The starting design was a 113-residue nanobody set against the bacterial UPF0102 protein DMD41_03130, where it lay across several strands and the face of a neighboring helix. Nothing here was measured: every structure and every outcome is a prediction.

Target sequence: MRSGLRSDPQEWTDERHRQGLAGERQAIRYLQSRGWFVLAHRFRMGRTEIDLVARRGRLVAFIEVKARRSDAFGSPLEAVTGAKRRELVKAARAWVDRLGRPTDVYRFDCIALTGDRLEHLEDAFRPGWR

Starting nanobody: DVQLVESGGGLVQPGGSLRLSCAASESISDYGVMAWYRQGPGEQRELVAVIFLDGGTIYADSVKGRFTISRDNAKNMVYLLMSNLRPEDTAVYYCNRVDQGPWGQGTQVTVSS

Backbone model:
């Protein structure tokens, strides 16, 4: 599609969104290939945002997508700061309260992208809301 | 900001049907989830129906079996088919991306004999 052609202020904003969007689309394709249904992309609640919300069976995962340039050691989990975790929990609680089923099971995941490698870190942290 | 325009409301007798439409000013497929809300006289806005990116749906208990939400991403449209309408369905109906502003003006549905 040719929307967002050059010299439009929305286009340079769209370009930054497109750069982040490429990694998120890669994550979506991965999830779908593993039997997940993507329920939402960039789910927002006020000022907080969850990159992806996906379901497989009764499991609903709230997923942060992170691009990494290089990381021979170190867990991708260290890229999700305490402040970011608090933001994710706020948005996820809104999902649970408004869209959740009583039988849904929830999990927070991270997908780390390093070049063309993808690492899906299941159960990256626990929100502690019980 | 995306603009959402609701239409299709009107005055209908109990038991009747209406189909509401929601037109979006830009692509709704990037956000995935879309919803209908309603606000009756003196009431808070309440969630009525949700449709997810994969086509899954959730309905408020008060409308299950009578209302059907659907979407046409190619046309940037969301619909709410309302059947077997009751006086308590009287409200202004709004389309939105689940608790995200801005809200449109809505479309009035009045169920009265």
């Amino acid at each position: 599609m040719r929307s967002g052609l050059r010299s439009d202020p929305q286009e340079w904003t769209d370009e930054r969104h497109r750069q982040g969007l490429a990694g998120e689309r890669q994550a979506i394709r991965y999830l779908q290939s593993r039997g997940w249904f993507v329920l939402a992309h960039r789910f927002r609640m006020g000022r907080t945002e969850i990159d992806l919300v996906a379901r497989r069976g009764r499991l609903v995962a709230f997923i942060e997508v992170k691009a990494r340039r290089s990381d021979a050691f170190g867990s991708p989990l260290e890229a999700v700061t305490g402040a970011k975790r608090r933001e994710l929990v706020k948005a996820a609680r809104a999902w649970v309260d408004r869209l959740g089923r009583p039988t849904d099971v929830y999990r927070f995941d991270c997908i780390a992208l390093t070049g063309d490698r993808l690492e899906h870190l299941e159960d990256a942290f626990r929100p502690g809301w019980r | 900001d995306v603009q959402l325009v609701e239409s299709g409301g009107g005055l209908v007798q109990p038991g009747g049907s209406l189909r509401l439409s929601c037109a979006a000013s830009e692509s709704i497929s990037d956000y995935g989830v879309m919803a209908w809300y309603r606000q009756g006289p003196g009431e808070q806005r309440e969630l009525v129906a949700v449709i997810f990116l994969d086509g899954g749906t959730i309905y408020a208990d008060s409308v299950k079996g009578r209302f059907t939400i659907s979407r046409d991403n190619a046309k940037n449209m969301v619909y709410l088919l309302m059947s077997n309408l009751r006086p308590e369905d009287t409200a202004v109906y709004y389309c939105n991306r689940v608790d995200q502003g801005p809200w449109g003006q809505g479309t009035q549905v009045t169920v009265s004999s």

Numbering runs sequentially along each chain and follows no antibody scheme. The nanobody's CDR2 supplied much of the interface. Its F52 lay against target L39, W95 and L99, with V50 and I58 also leaning on that L99. Binder L53 touched target V38 and made a backbone hydrogen bond with L39, while D54 rested on target F37 and formed a salt bridge with R55.

In CDR1, D30 had a backbone hydrogen bond to target H41, and V33 met target A40. In CDR3, V98 sat on target F43, D99 paired with target R98, and Q100 lay along target R44. All mutations below were in the binder, each mutant being built on and compared with the incumbent, the best design up to that point.

## Mutant 1: positions 31 and 52

Y to L at position 31 with F to M at position 52 ranked worse than the starting design. Y31 had only grazed target A40 and H41, whereas F52 had joined strand residue L39 to helix residues W95 and L99. The mutant could not be placed reliably. Flexible methionine may cover that patch less well than a flat ring, but the two mutations cannot be separated.

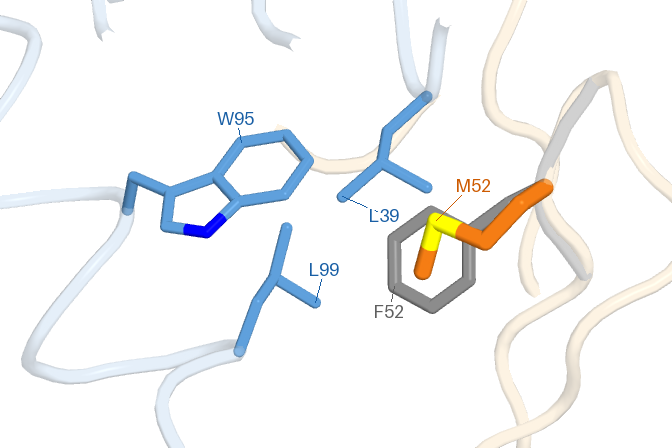
F to M at position 52, overlaid on the earlier pose near target L39, W95 and L99, with the old side chain gray, the new one orange and target residues blue. In every panel, a dashed line is a polar contact in that particular model; the text counts only contacts that most of the models share.

## Mutant 2: positions 50 and 99

Pairing V to A at position 50 with D to R at position 99 was predicted to impair binding. No dependable pose emerged. Alanine would reach less far toward target L99, and arginine would put a positive charge where aspartate had paired with target R98. Either could account for the loss.

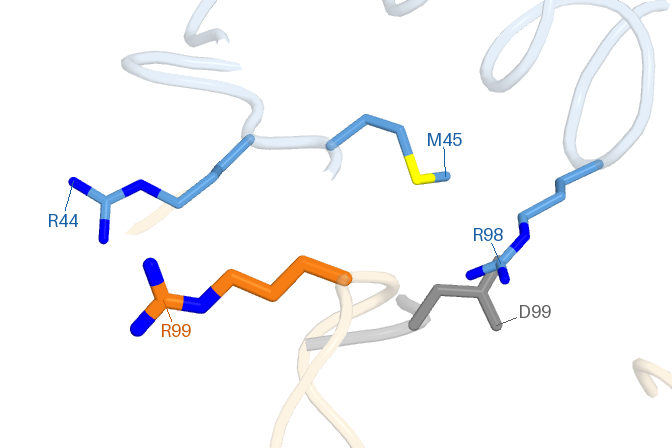
D to R at position 99, with target R44, M45 and R98.

## Mutant 3: positions 52 and 99

F to L at position 52 plus D to E at position 99 was computed to be unfavorable. Both look conservative, yet the pose became uncertain. Leucine offers target L39, W95 and L99 less surface than phenylalanine, and glutamate's extra methylene could shift the salt bridge with target R98.

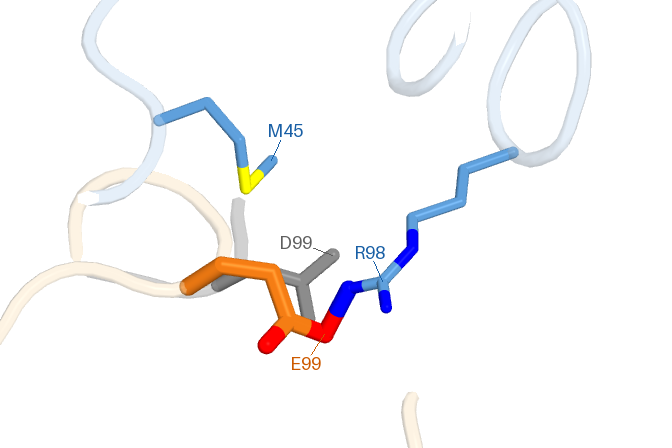
D to E at position 99, beside target M45 and R98.

## Mutant 4: position 53

On its own, L to W at position 53 was predicted to weaken binding. Leucine had rested on target V38 while its backbone bonded to L39. With no trustworthy model of the mutant, I can only infer that a rigid indole was too bulky so close to the strand.

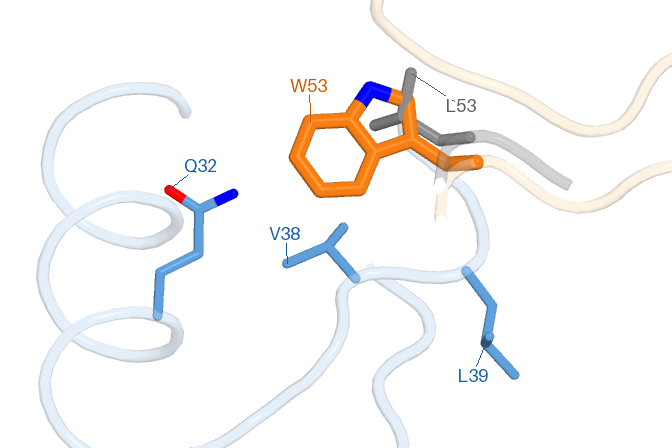
L to W at position 53, with target Q32, V38 and L39.

## Mutant 5: positions 33 and 52

The mutant carrying V to L at position 33 and F to I at position 52 ranked worse. Its placement was unresolved. Leucine might crowd the spot where valine met target A40, and β-branched isoleucine might fail to span target L39, W95 and L99. Staying hydrophobic was evidently not enough.

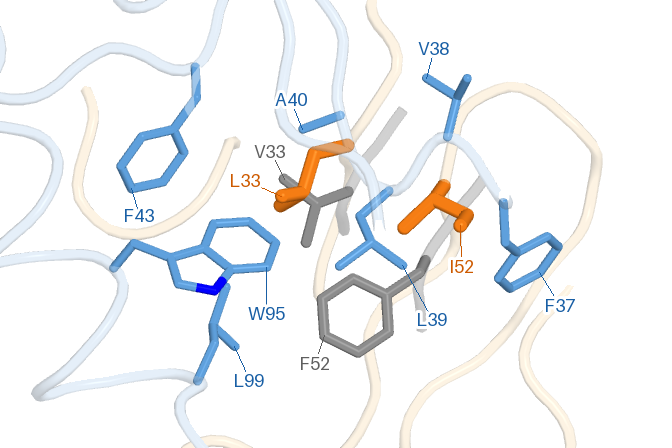
V to L at position 33 and F to I at position 52, with target residues including L39, A40, W95 and L99.

## Mutant 6: positions 54 and 100

D to M at position 54, together with Q to W at position 100, was predicted to diminish binding. Methionine might still cover target F37, but it cannot replace the salt bridge to R55. Tryptophan also added bulk where glutamine had lain along target R44. No convincing pose was found, and the cost cannot be apportioned.

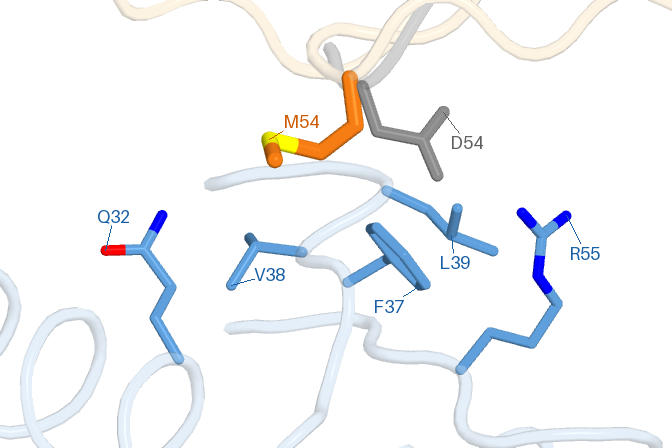
D to M at position 54, superimposed on the earlier pose near target F37 and R55.

## Mutant 7: position 53

L to M at position 53 was predicted to improve binding. Methionine kept the contact with target V38 and the backbone hydrogen bond to L39, and now packed against L39 as well. A slim, flexible chain can probably follow the strand's surface where tryptophan could not. This mutant became the incumbent.

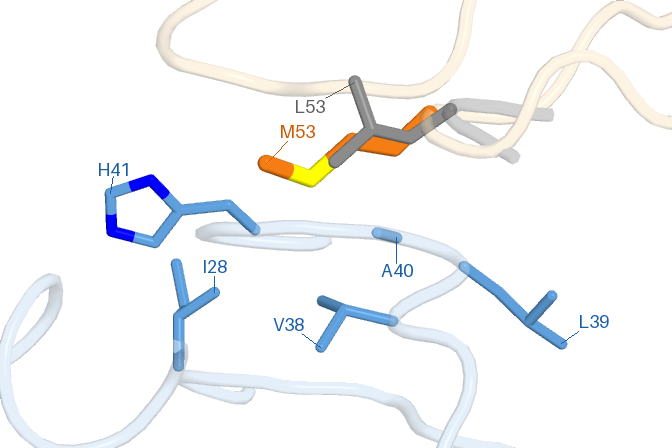
L to M at position 53, with target I28, V38, L39, A40 and H41.

## Mutant 8: positions 31 and 53

Y to M at position 31 and M to S at position 53 together ranked far worse, and the pose was left in doubt. Y31 had merely brushed target H41, while M53 had covered target V38 and L39. Serine could retain the backbone bond but little of that packing, which makes it the likelier, though unproven, cause.

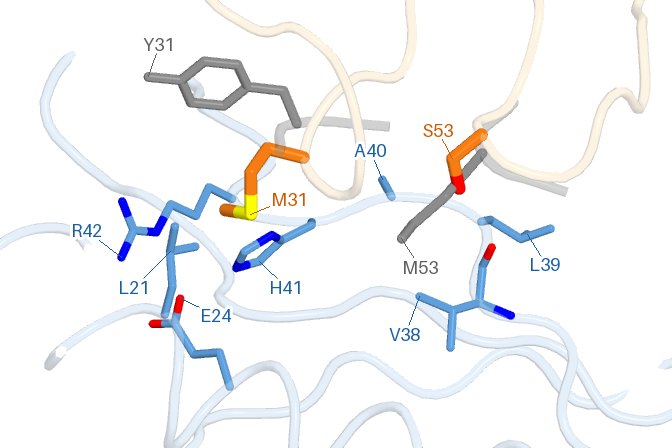
Y to M at position 31 and M to S at position 53, overlaid on the earlier pose near target V38, L39, A40 and H41.

## Mutant 9: positions 30 and 58

Combining D to P at position 30 with I to F at position 58 was predicted to weaken binding sharply. In the incumbent, D30 formed a salt bridge with target R25 besides its backbone bond to H41. Proline has no charge or amide hydrogen, and phenylalanine may be too large for isoleucine's place against target L99. There was no reliable structure to check either idea.

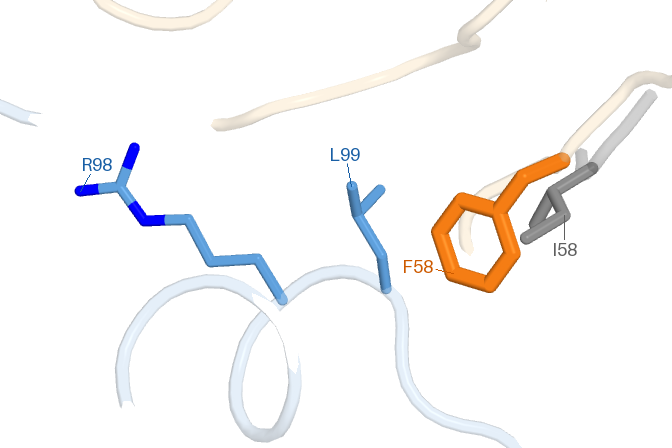
I to F at position 58, near target R98 and L99.

## Mutant 10: position 31

The single mutation Y to K at position 31 was computed to be unfavorable. The tyrosine's faint contact with target H41 does not explain this, and the mutant had no clear pose. Added positive charge may be unwelcome on this arginine-rich surface.

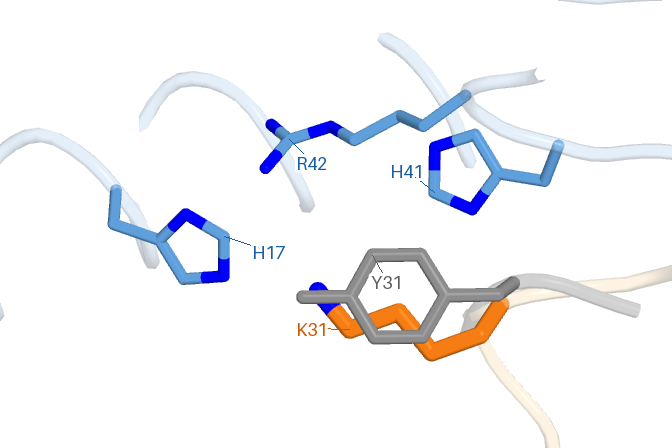
Y to K at position 31, with target H17, H41 and R42.

## Mutant 11: positions 58 and 99

I to L at position 58 with D to W at position 99 ranked far worse. The first altered the branching of a side chain touching target L99. The second removed an aspartate that both lay against target R98 and paired with its charge. Without a settled pose, poor fit at either site remained possible.

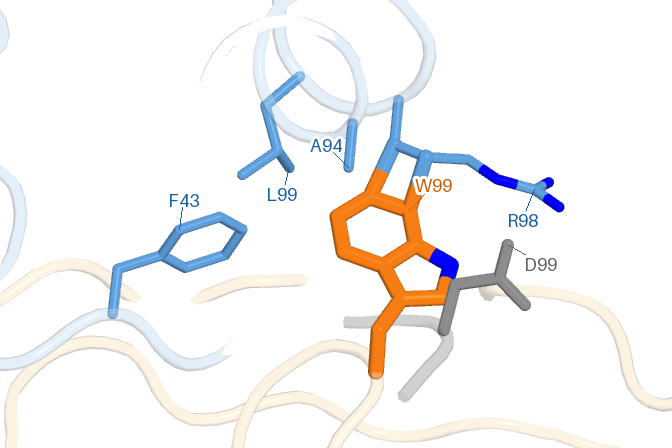
D to W at position 99, with target F43, A94, R98 and L99.

## Mutant 12: positions 31 and 99

Y to S at position 31 with D to F at position 99 was predicted to boost binding greatly. Serine gave up the marginal touch on target H41 and made no lasting contact. Phenylalanine lost the salt bridge but nestled among target F43, M45, R98 and L99.

The aspartate had apparently been sitting beside an underused hydrophobic patch, and burying it could outweigh an exposed ion pair. That is the natural reading, although neither mutation was tested alone. Both passed into the new incumbent.

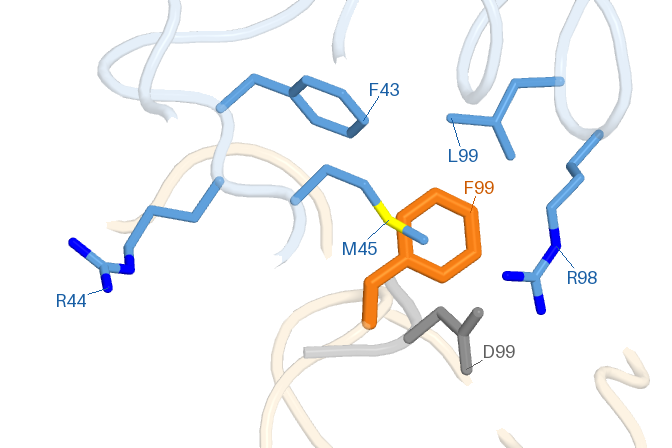
D to F at position 99, among target F43, R44, M45, R98 and L99.

## Mutant 13: position 50

V to L at position 50 was predicted to impair binding severely. Valine had packed against target L99, and one additional carbon left the complex without a credible pose. Since binder F52, I58 and F99 also converged on that leucine, there was probably little room to spare.

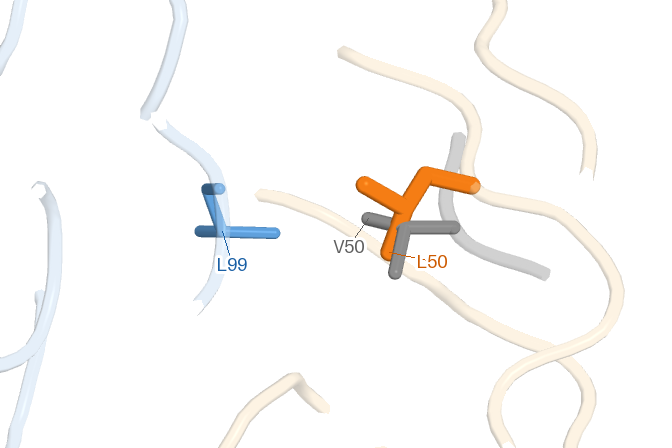
V to L at position 50, next to target L99.

## Mutant 14: positions 52 and 53

F to V at position 52 plus M to W at position 53 was computed to be strongly unfavorable, with no secure placement. Valine would leave much of target L39, W95 and L99 uncovered. Tryptophan, already unfavorable alone, replaced a methionine that in this incumbent ran along target V38, L39, A40 and H41.

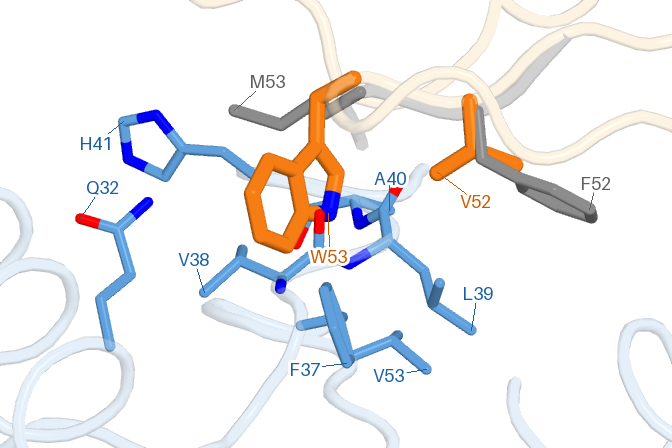
F to V at position 52 and M to W at position 53, laid onto the earlier pose along target F37 through H41.

## Mutant 15: position 52

F to N at position 52 ranked far worse, and the binder could no longer be positioned with confidence. A small polar amide is a poor partner for target L39, W95 and L99. This mutant isolated the position, supporting the inference that its ring was an anchor.

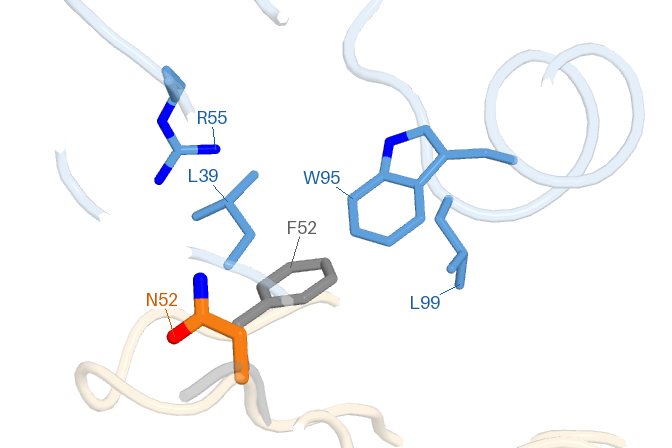
F to N at position 52, superimposed on the earlier pose with target L39, R55, W95 and L99.

## Mutant 16: positions 98 and 99

V to D at position 98 with F to D at position 99 was predicted to diminish binding greatly. Both original side chains had touched target F43, and the phenylalanine had also reached target M45, R98 and L99. The new pose was indeterminate. Nearby arginines presumably could not compensate for putting adjacent carboxylates on a hydrophobic patch.

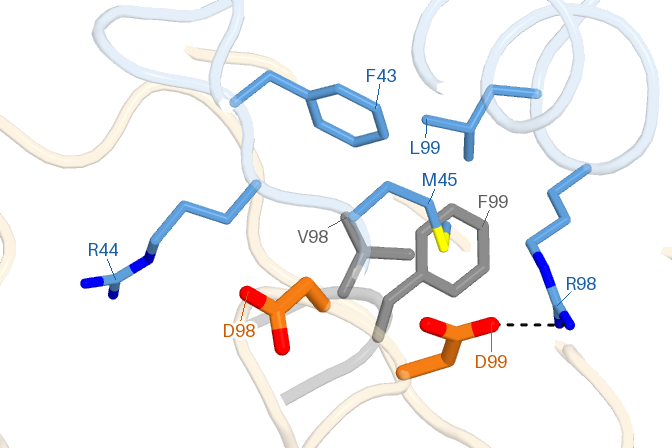
V to D at position 98 and F to D at position 99, with target F43, R44, M45, R98 and L99.

## Mutant 17: positions 31 and 32

S to P at position 31 with G to E at position 32 was predicted to strengthen binding. Neither new residue held a steady contact, and glycine's slight touch on target H41 disappeared. The gains were next door, where binder S29 acquired a hydrogen bond to target R25 and D30 one to H41. Adding proline and removing glycine may have stiffened CDR1 in a useful shape. Both mutations were kept.

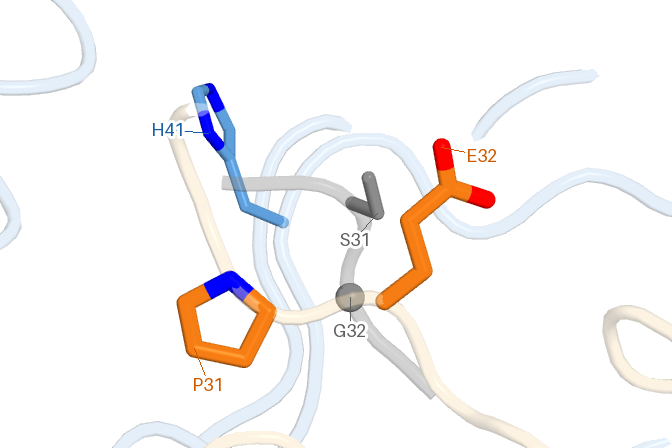
S to P at position 31 and G to E at position 32, near target H41.

## The final design

Mutant 17 was the best overall, ranking far better than the start with a confidently predicted interface. It differed from the starting nanobody in carrying P31, E32, M53 and F99.

Final sequence: DVQLVESGGGLVQPGGSLRLSCAASESISDPEVMAWYRQGPGEQRELVAVIFMDGGTIYADSVKGRFTISRDNAKNMVYLLMSNLRPEDTAVYYCNRVFQGPWGQGTQVTVSS

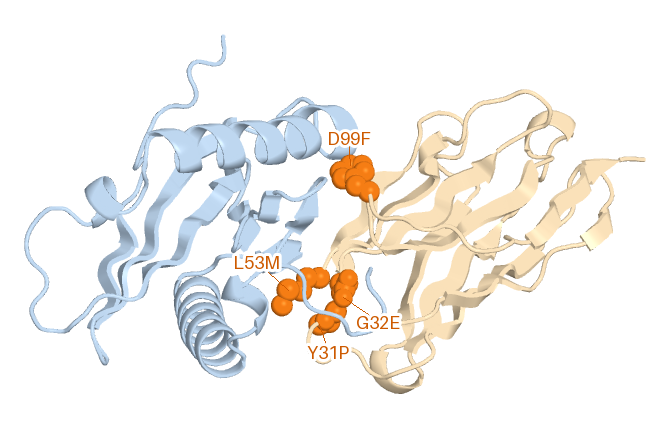
The whole final complex, with the target pale blue, the binder pale orange and side chains that differ from the start as orange spheres.

## What this target wants

The predictions favor a closely fitted hydrophobic center. They put phenylalanine at binder position 52, against target L39, W95 and L99, and another at 99, against target F43, M45, R98 and L99. Around these they favor modest aliphatic residues: V50, I58 and V98 on the target's L99, V98 also on its F43, and V33 on its A40. Position 53 is best served by methionine, lying along the strand with its backbone bonded to target L39.

At the rim, the models favor polar and acidic partners for the target's basic residues: binder S29 and D30 for R25, D30 for H41, D54 for R55, and Q100 for the side chain and backbone of R44. Binder positions 31 and 32 seem to matter more for loop shape than for contact. Binder R97 remained close to the like-charged target R44, a possible liability that was never tested.

The clearest things to avoid, in these predictions, are leucine at binder position 50, asparagine at 52, tryptophan at 53 and lysine at 31, each unfavorable alone. Paired mutations also argue, less firmly, against other replacements of F52, against removing the acids at 30 and 54, and against aspartates at both 98 and 99.